Designing a minibinder against a Nitrospirota Fe-S oxidoreductase

The target was an Fe-S oxidoreductase from Nitrospirota, possibly a single domain of the protein.

Target sequence: MPEYNIKQIVPPSWCFTCEVCCRFPEKESFLAPYFTSEEIALAGKIEGFKEKKKISAGCKITLYPYKEGYICPAFDPVISHCKIYDHRPVDCMLYPFAIMWNETDDKVILGVDKKCPFITSHIGDNILRKASDDIASIIESSPLLDIIISNKELIGPYQEDVVPLIKLAKLTDMIIPASRGTRL

The site comprised an N-terminal stretch from K7 to T17, neighbouring loop residues including I79 and H81, and a region from F118 to K130. A 71-residue minibinder faced it, mainly through its third and fourth helices.

Starting binder sequence: LTIEELEGPGFDEWMEERRGIDPELYEELLKLHEEFMAHIEKVPSPERKERFMEEEIEWIEDNFESAKAAQ

Predicted structure:
């Protein structure tokens, strides 16, 4: 697995008491984590990853019923922790940051998801601003840039709950050269 | 930073020694520490509590290391 040097912005104690991540209201949520083929292979080697047989190469993980909603099979709802935390797919390592299309689908942007309670409580803090600059740089550098180009599913659709922060000009240019070539 | 410092009166001293690295981060982390202590008191298992304390310490230290590197 490539080392991305992504630092966790949300303190672990927030995640312990949180009921947002890894839990979904719908079985076929577009918010379900995306695993690259390499990430699927690694996740299958980690104890407690129950659904490795159902993971196809480079796709969204299958969600399973839990209480009144759905959960990621790697999530342990008893201890509110990911069973594969140290080997999470990059999609999860980035959360609450999100790579998404802007509303008109002509630019790729970095945003931050307000569904995360930490973000709702701390948006505007210096710690978040610094983290967003660092994450944008990591996204537009090797190895993560190359991984995104090969796994465009990591770029999500526009979401109203995601606050736009930074235009990812290099990534946009590499994916939609016509949009950059549009003059005037 | 030790668990005893994190949960005890020594935390303020540990933080004050690091105020000069990034005063805004210092103030933000003091607020986050209050929130952390409220969350951790709800953890029923002493083993899980200790694990989350260790993870929080690493998180706090990493933030100051990143701030120092940016100077």
């Amino acid at each position: 697995m490539p080392e991305y040097n992504i630092k966790q912005i949300v303190p672990p104690s927030w995640c312990f008491t949180c009921e947002v991540c890894c839990r979904f209201p719908e079985k076929e949520s577009f918010l379900a984590p995306y695993f690259t083929s390499e990430e699927i292979a690694l996740a299958g080697k980690i104890e407690g990853f129950k659904e490795k047989k159902k993971i196809s190469a480079g796709c969204k993980i299958t969600l399973y019923p839990y209480k009144e909603g759905y959960i990621c099979p790697a999530f342990d709802p008893v201890i509110s922790h990911c069973k594969i935390y140290d080997h999470r797919p990059v999609d999860c390592m980035l959360y609450p940051f999100a790579i998404m299309w802007n509303e008109t689908d002509d630019k790729v942007i970095l945003g931050v998801d307000k569904k995360c309670p930490f973000i709702t409580s701390h948006i505007g803090d210096n710690i978040l601003r610094k983290a967003s600059d660092d994450i944008a740089s990591i996204i537009e550098s090797s190895p993560l840039l190359d991984i995104i180009i090969s796994n465009k599913e990591l770029i999500g659709p526009y979401q109203e709950d995601v606050v736009p922060l930074i235009k990812l000009a290099k990534l946009t240019d590499m994916i939609i050269p016509a949009s950059r070539g549009t003059r005037l | 930073l030790t668990i005893e410092e994190l949960e005890g009166p020594g935390f303020d001293e540990w933080m004050e020694e690091r105020r000069g690295i990034d005063p805004e981060l210092y103030e933000e982390l003091l607020k986050l520490h209050e929130e952390f202590m409220a969350h951790i008191e709800k953890v029923p298992s002493p083993e899980r509590k200790e694990r989350f304390m260790e993870e929080e310490i690493e998180w706090i230290e990493d933030n100051f290391e990143s701030a120092k590197a940016a100077q």

All structures and binding outcomes here were computed, not measured. Each design added mutations to the baseline, meaning the best binder up to that point.

The first design carried E56K, replacing a helix 4 glutamate that hydrogen-bonded to target S13. It was less likely to bind, by the model, and was dropped. No reliable binding mode emerged. Lysine cannot accept a hydrogen bond from serine as a carboxylate can, which may have mattered.

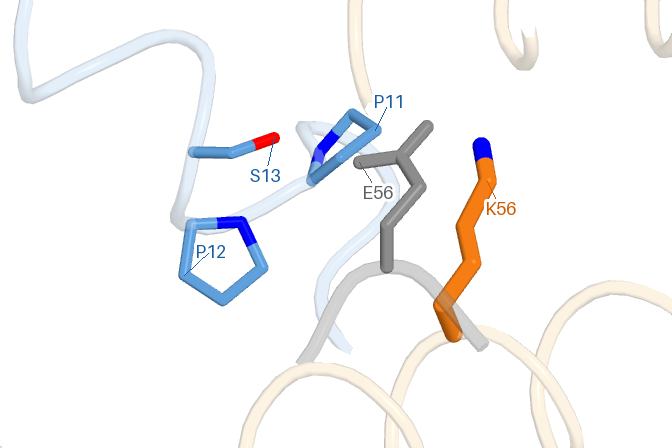
E56K near target P11, P12 and S13, with the old side chain gray, the new one orange and target residues blue. Dashes in these pictures mark polar contacts in a single prediction; the text counts only contacts that most of the models share.

E35L and F52L came together. Binder E35 had hydrogen-bonded to target H122, and F52 had rested against target F16. The pair was expected to give a weaker binder and was not kept. The model could not place it with confidence, so the loss of either a polar bond or an aromatic contact could have been responsible.

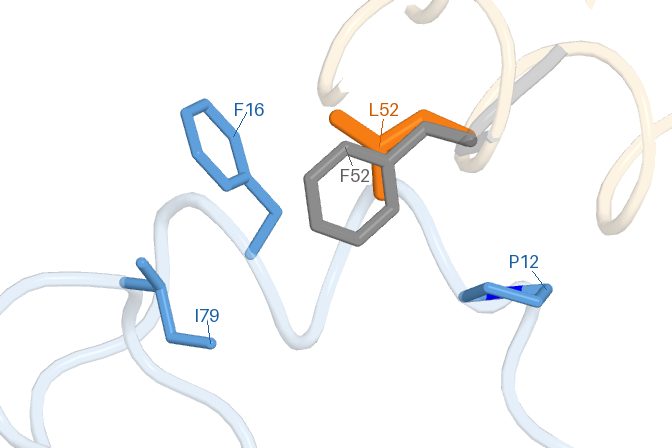
F52L near target P12, F16 and I79, with the variant laid onto the earlier pose.

Next were H39L, where the histidine lay against target T17, and R48M, where the arginine touched target I79 and hydrogen-bonded to its backbone. This design was expected to be a stronger binder and became the baseline. L39 reached target S13 and W14 as well as T17, while M48 stayed on I79 without the hydrogen bond. Nonpolar side chains probably suited this largely hydrophobic patch, though their contributions could not be separated.

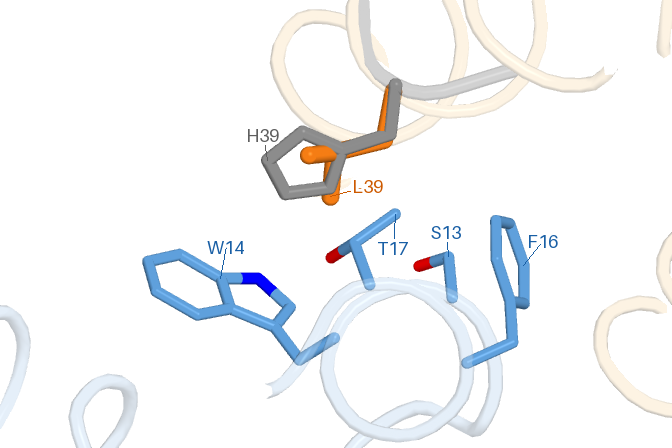
H39L near target S13, W14, F16 and T17.

F52M and N63Q followed, both in helix 4. The phenylalanine had contacted target F16 and H81, and the asparagine had hydrogen-bonded to target K7. By the model, the result was far more likely to bind, and both mutations were carried forward. M52 lay against target S13 and F16, Q63 met target I127, and binder R51 gained contact with F16. A flexible methionine may have fitted better than a rigid ring, but Q63 could also have contributed.

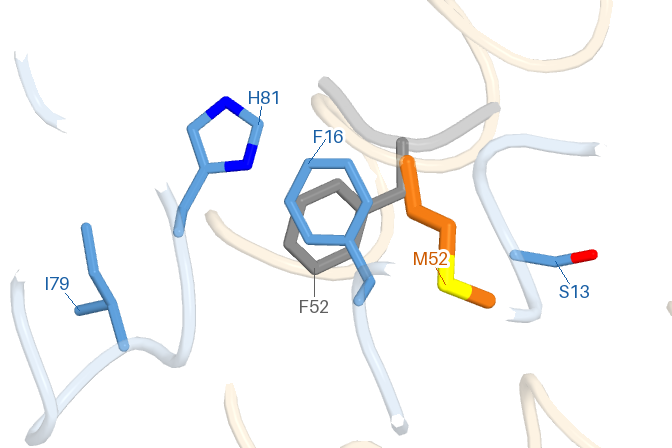
F52M near target S13, F16, I79 and H81.

L32G was paired with V43S. Binder L32 had packed against target F118 and H122, whereas V43, in a loop, only grazed target T17. A weaker binder was expected, so the baseline stood. The binder shifted, G32 made only glancing contacts, and the bond from binder E35 to H122 disappeared. Glycine probably left a hydrophobic gap and may have loosened helix 3, although the serine's role was unresolved.

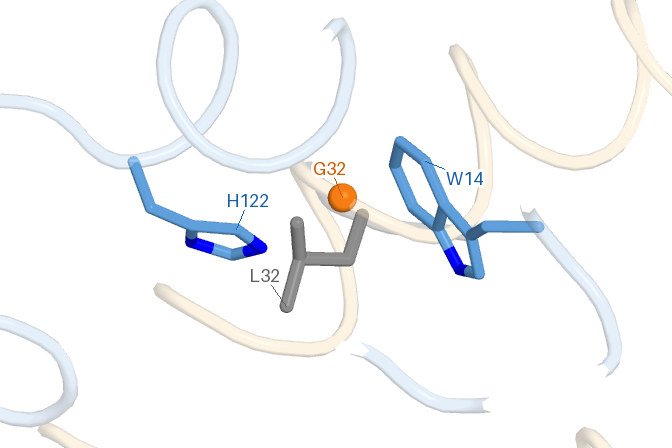
L32G near target W14 and H122, with the old binder laid onto the new pose.

Another design combined F36V, at a residue touching target S13, with E55K, at one lying against target P12 and F16. It was about as likely to bind as the baseline, by the model, and was not adopted. V36 contacted target P11, while K55 kept P12, reached target Y85 and formed a salt bridge with target D86. Lost packing, including binder L39 on target T17, may have offset these gains.

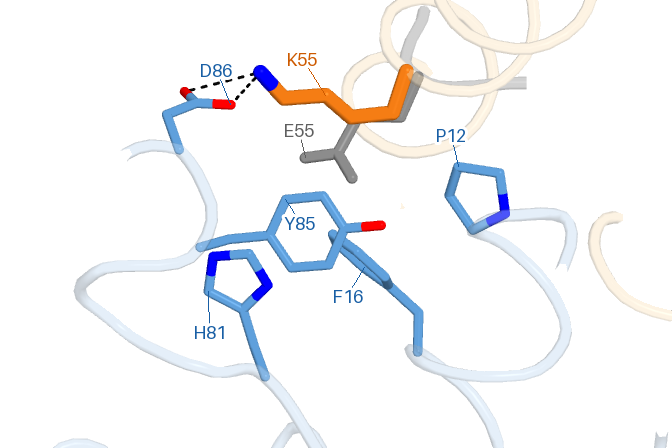
E55K near target P12, F16, H81, Y85 and D86.

E28R reversed a charge in helix 3. The glutamate had hydrogen-bonded to the backbone of target N126 and I127 while sitting close to the similarly charged target D125. Expected binding was essentially unchanged, and the glutamate stayed. R28 packed against I127 but formed no salt bridge with D125. Any relief from repulsion was perhaps cancelled by losing the backbone bonds and the salt bridge from binder D22 to target K130.

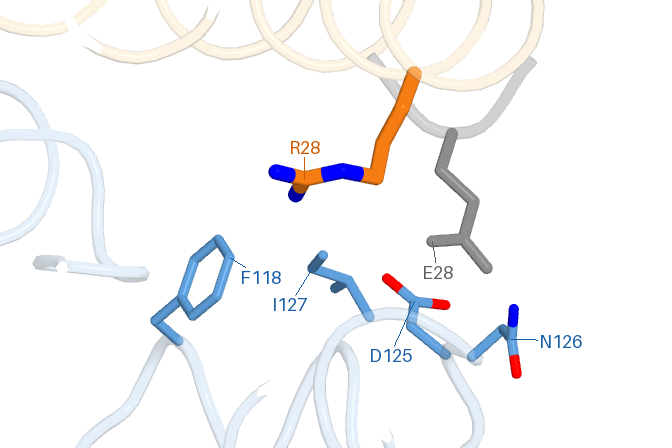
E28R near target F118, D125, N126 and I127.

M52G and E56Y changed successive turns of helix 4. The methionine had covered target S13 and F16, and the glutamate had bonded to both the side chain and backbone of S13. This variant was expected to be a much weaker binder and was discarded. G52 scarcely reached the target, Y56 lay against target P11 and W14, and binder W59 lost target V10 and P12. Removing packing and hydrogen bonds together probably undermined the middle of the interface.

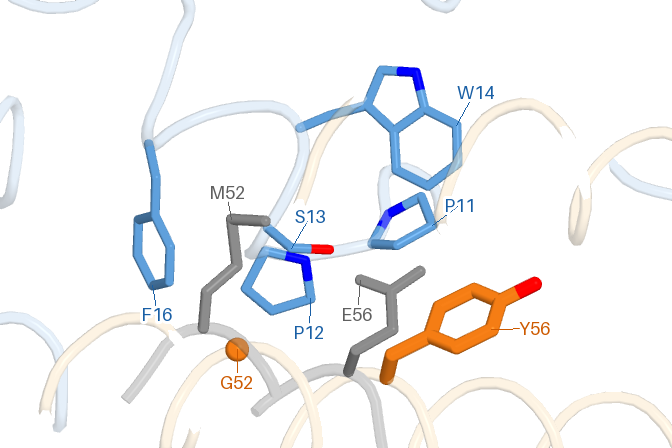
E56Y and M52G near target P11, P12, S13, W14 and F16.

E56F then changed only the glutamate that bonded to target S13. The model made this design less likely to bind, and it too was set aside. Like tyrosine, F56 packed against target P11 and W14, but it could not make the glutamate's bonds. Together with the lysine result, this suggested that S13 favored a carboxylate partner over extra hydrophobic surface.

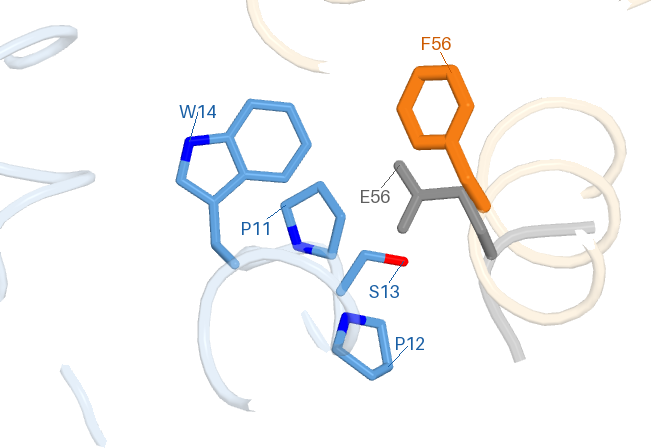
E56F near target P11, P12, S13 and W14.

I3F altered a helix 1 residue that had no persistent contact with the target. The design was far less likely to bind, by the model, and the isoleucine was retained. F3 also stayed clear of the target, yet binder E24 lost its bond to target N126, and binder E56 its bond to the target S13 backbone. The ring may have disturbed the binder's own packing, but no direct contact explained the result.

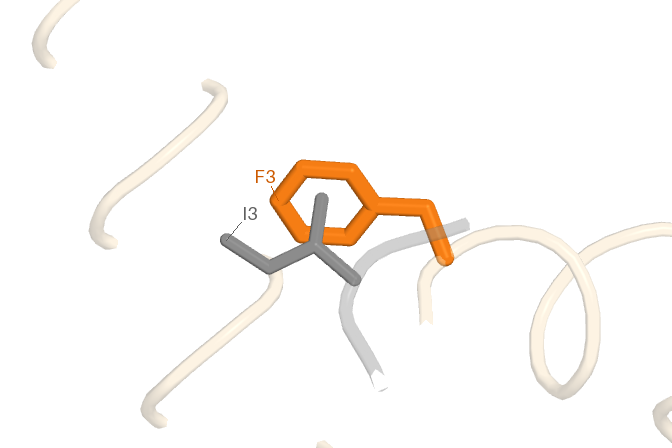
I3F, with no target residue close enough to be drawn.

L32N and M48I replaced the leucine on target F118 and H122 and the methionine on target F16 and I79. The combination was expected to be a weaker binder and went no further. I48 kept both partners, while N32 only brushed target P11, W14 and F118. As with glycine, lost hydrophobic packing at position 32 was a plausible cause, though neither mutation was tested alone.

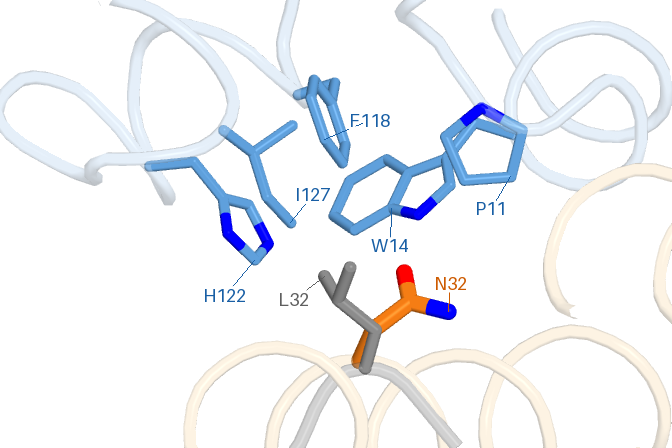
L32N near target P11, W14, F118, H122 and I127.

P44K changed a proline in the loop between helices 3 and 4, with no lasting target contact. By the model, this design was more likely to bind, and it became the baseline. K44 made no lasting contact either. Elsewhere, binder E28 gained packing on target I127 and binder S66 bonded to target K7, while binder W59 and Q63 lost some packing. A freer loop may have let the helices settle differently, but the contacts left the cause uncertain.

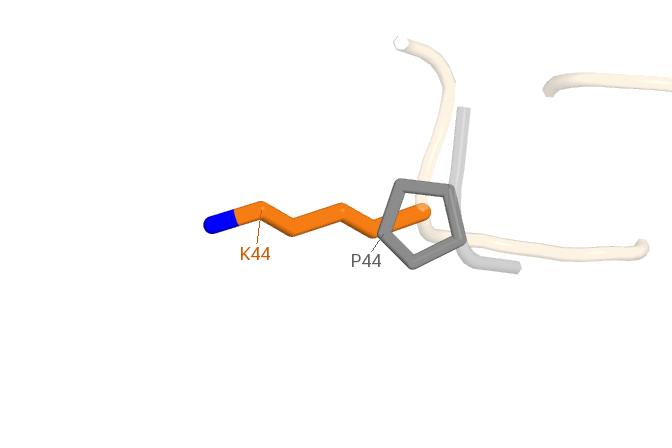
P44K, with no target residue near enough to be shown.

R51L replaced an arginine that lay against target F16 and hydrogen-bonded to target H81. The expectation was a weaker binder, so R51 remained. Leucine packed against both residues but offered no hydrogen bond. Arginine probably suited the spot because it combined a nonpolar stem with a polar tip.

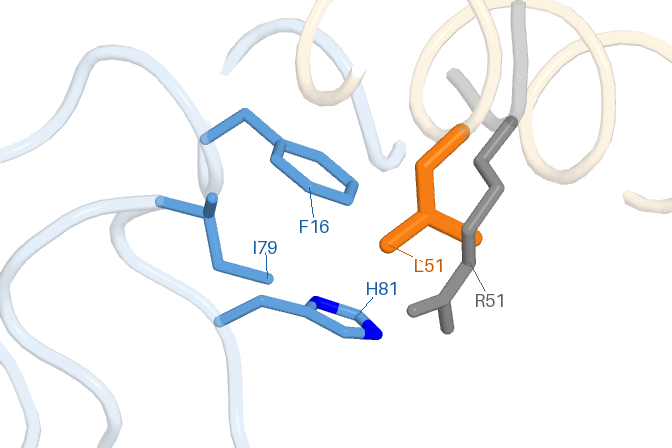
R51L near target F16, I79 and H81.

M48I returned alongside M52H. Binder M48 had contacted target F16, I79 and H81, and M52 had contacted target S13 and F16. The design was much less likely to bind, by the model, and was rejected. No dependable complex was predicted. Since the earlier I48 design had still docked, suspicion fell on the polar, rigid histidine or on the combination.

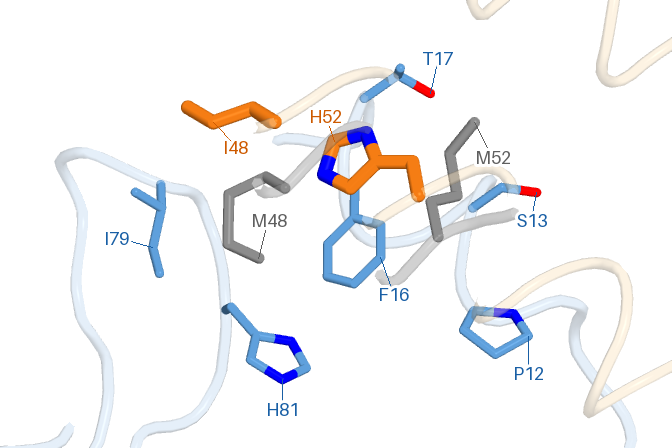
M52H and M48I near target P12, S13, F16, T17, I79 and H81.

M52Y was combined with E55D. The methionine had lain on target S13 and F16, and the glutamate on target P12 and F16. A much weaker binder was expected, and the baseline held. Y52 kept only F16, D55 kept only P12, and binder R51 lost F16. A bulkier ring beside a shortened side chain probably spoiled the fit around this target phenylalanine.

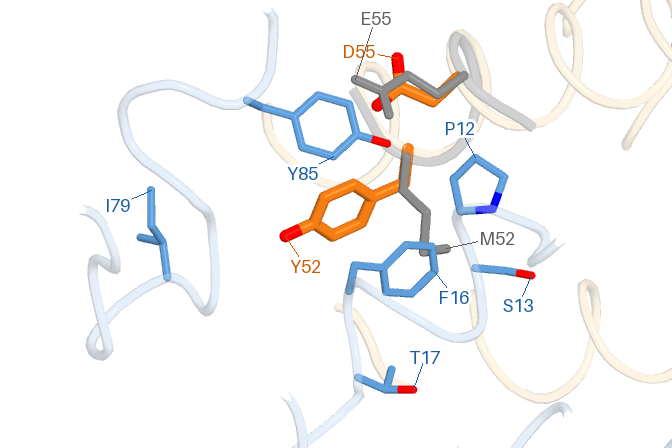
M52Y and E55D near target P12, S13, F16, T17, I79 and Y85.

M52Q and Q63W changed the methionine on target S13 and F16 and a glutamine that by now only skimmed target Q8 and I127. By the model, binding was far less likely, and neither mutation was kept. The binder's placement was too uncertain to interpret. Glutamine resembles methionine in length but is polar, which may have suited F16 poorly, and tryptophan may have crowded the edge of the site.

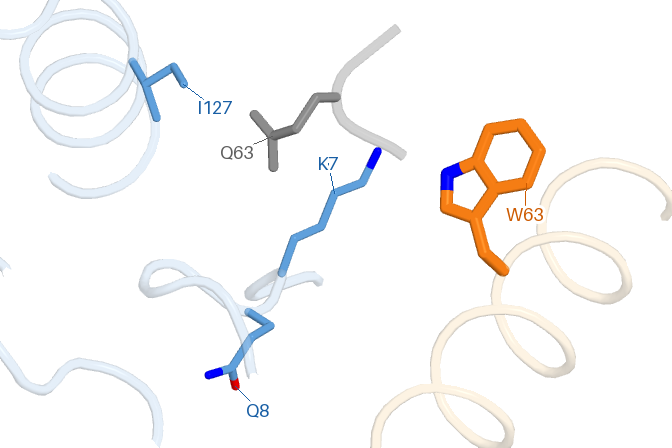
Q63W near target K7, Q8 and I127, with the variant laid onto the earlier pose.

E24M and E28A removed two carboxylates from helix 3. E24 had hydrogen-bonded to target N126, and E28 to the backbone of target N126 and I127. This design was expected to be a weaker binder and was not taken up. M24 packed against N126, A28 made no stable contact, and binder L25 lost I127. Unlike the earlier arginine, alanine offered no replacement packing, which may explain the difference, although E24M also cost a bond.

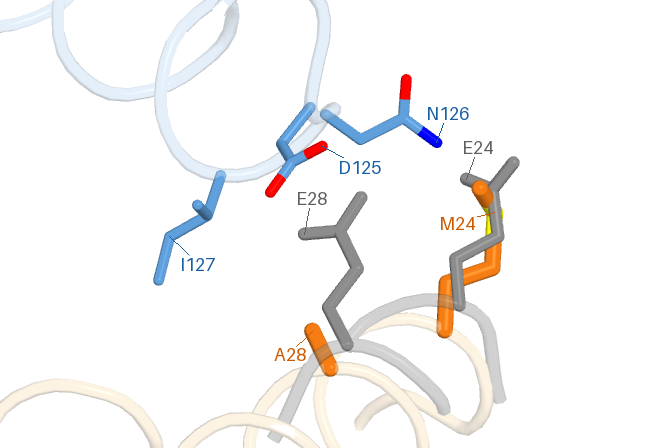
E28A and E24M near target D125, N126 and I127.

F36L replaced the phenylalanine resting on target S13. The model rated it far less likely to bind, and F36 was retained. L36 touched target P11 and S13, but binder E35 lost target W14, and binder W59 lost target Q8 and its bond to the target I9 backbone. Because valine had been tolerated alongside E55K in an earlier baseline, a simple need for an aromatic ring did not explain this, and the size of the drop remained puzzling.

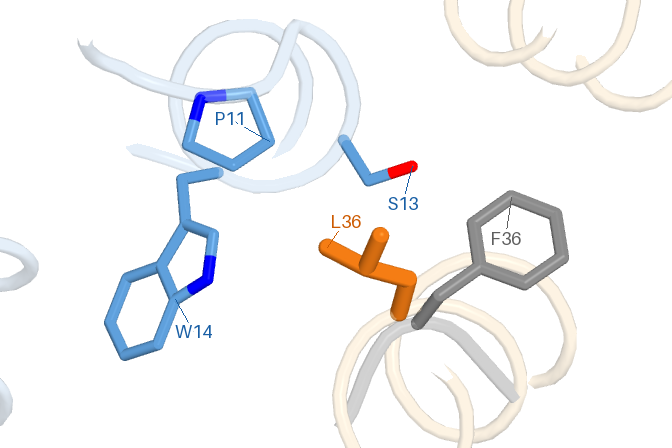
F36L near target P11, S13 and W14.

The best design overall carried H39L, P44K, R48M, F52M and N63Q. It had a confidently predicted interface and was expected to be a much stronger binder than the starting design.

Final binder sequence: LTIEELEGPGFDEWMEERRGIDPELYEELLKLHEEFMALIEKVKSPEMKERMMEEEIEWIEDQFESAKAAQ

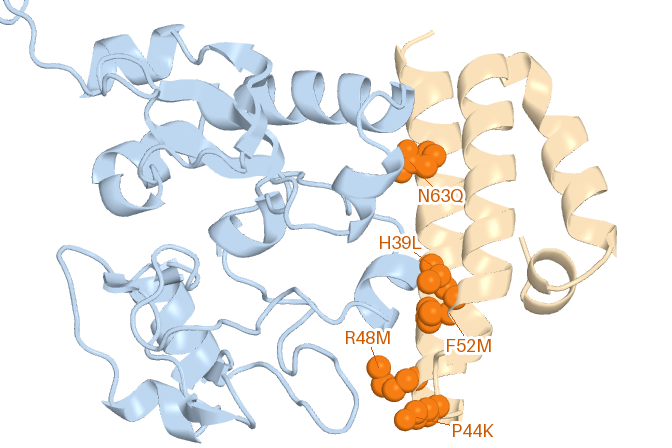
The final complex, with the target pale blue, the binder pale orange and side chains that differ from the start as orange spheres.

The predictions favored a hydrophobic centre on the binder: L32 against target P11, F118 and H122, L39 against target S13, W14 and T17, and flexible methionines at 48 and 52 around target F16. Support for these came from paired mutations. Binder W59, never mutated, spanned target Q8 to P12 and reached I127. Single mutations favored a carboxylate at binder 56 for target S13, arginine at 51 for target H81, and phenylalanine over leucine at 36. The modelled interface also used binder E24 and E28 around target N126, and E35 at target H122.

The predictions argued against small or polar residues at binder 32, rings, glycine or polar residues at 52, and trading the hydrogen bonds at 51 or 56 for packing alone. Charge reversals at 28 and 55 brought no evident gain. Away from the target, the model preferred isoleucine to phenylalanine at 3 and lysine to proline at 44, so positions outside the interface deserved attention too.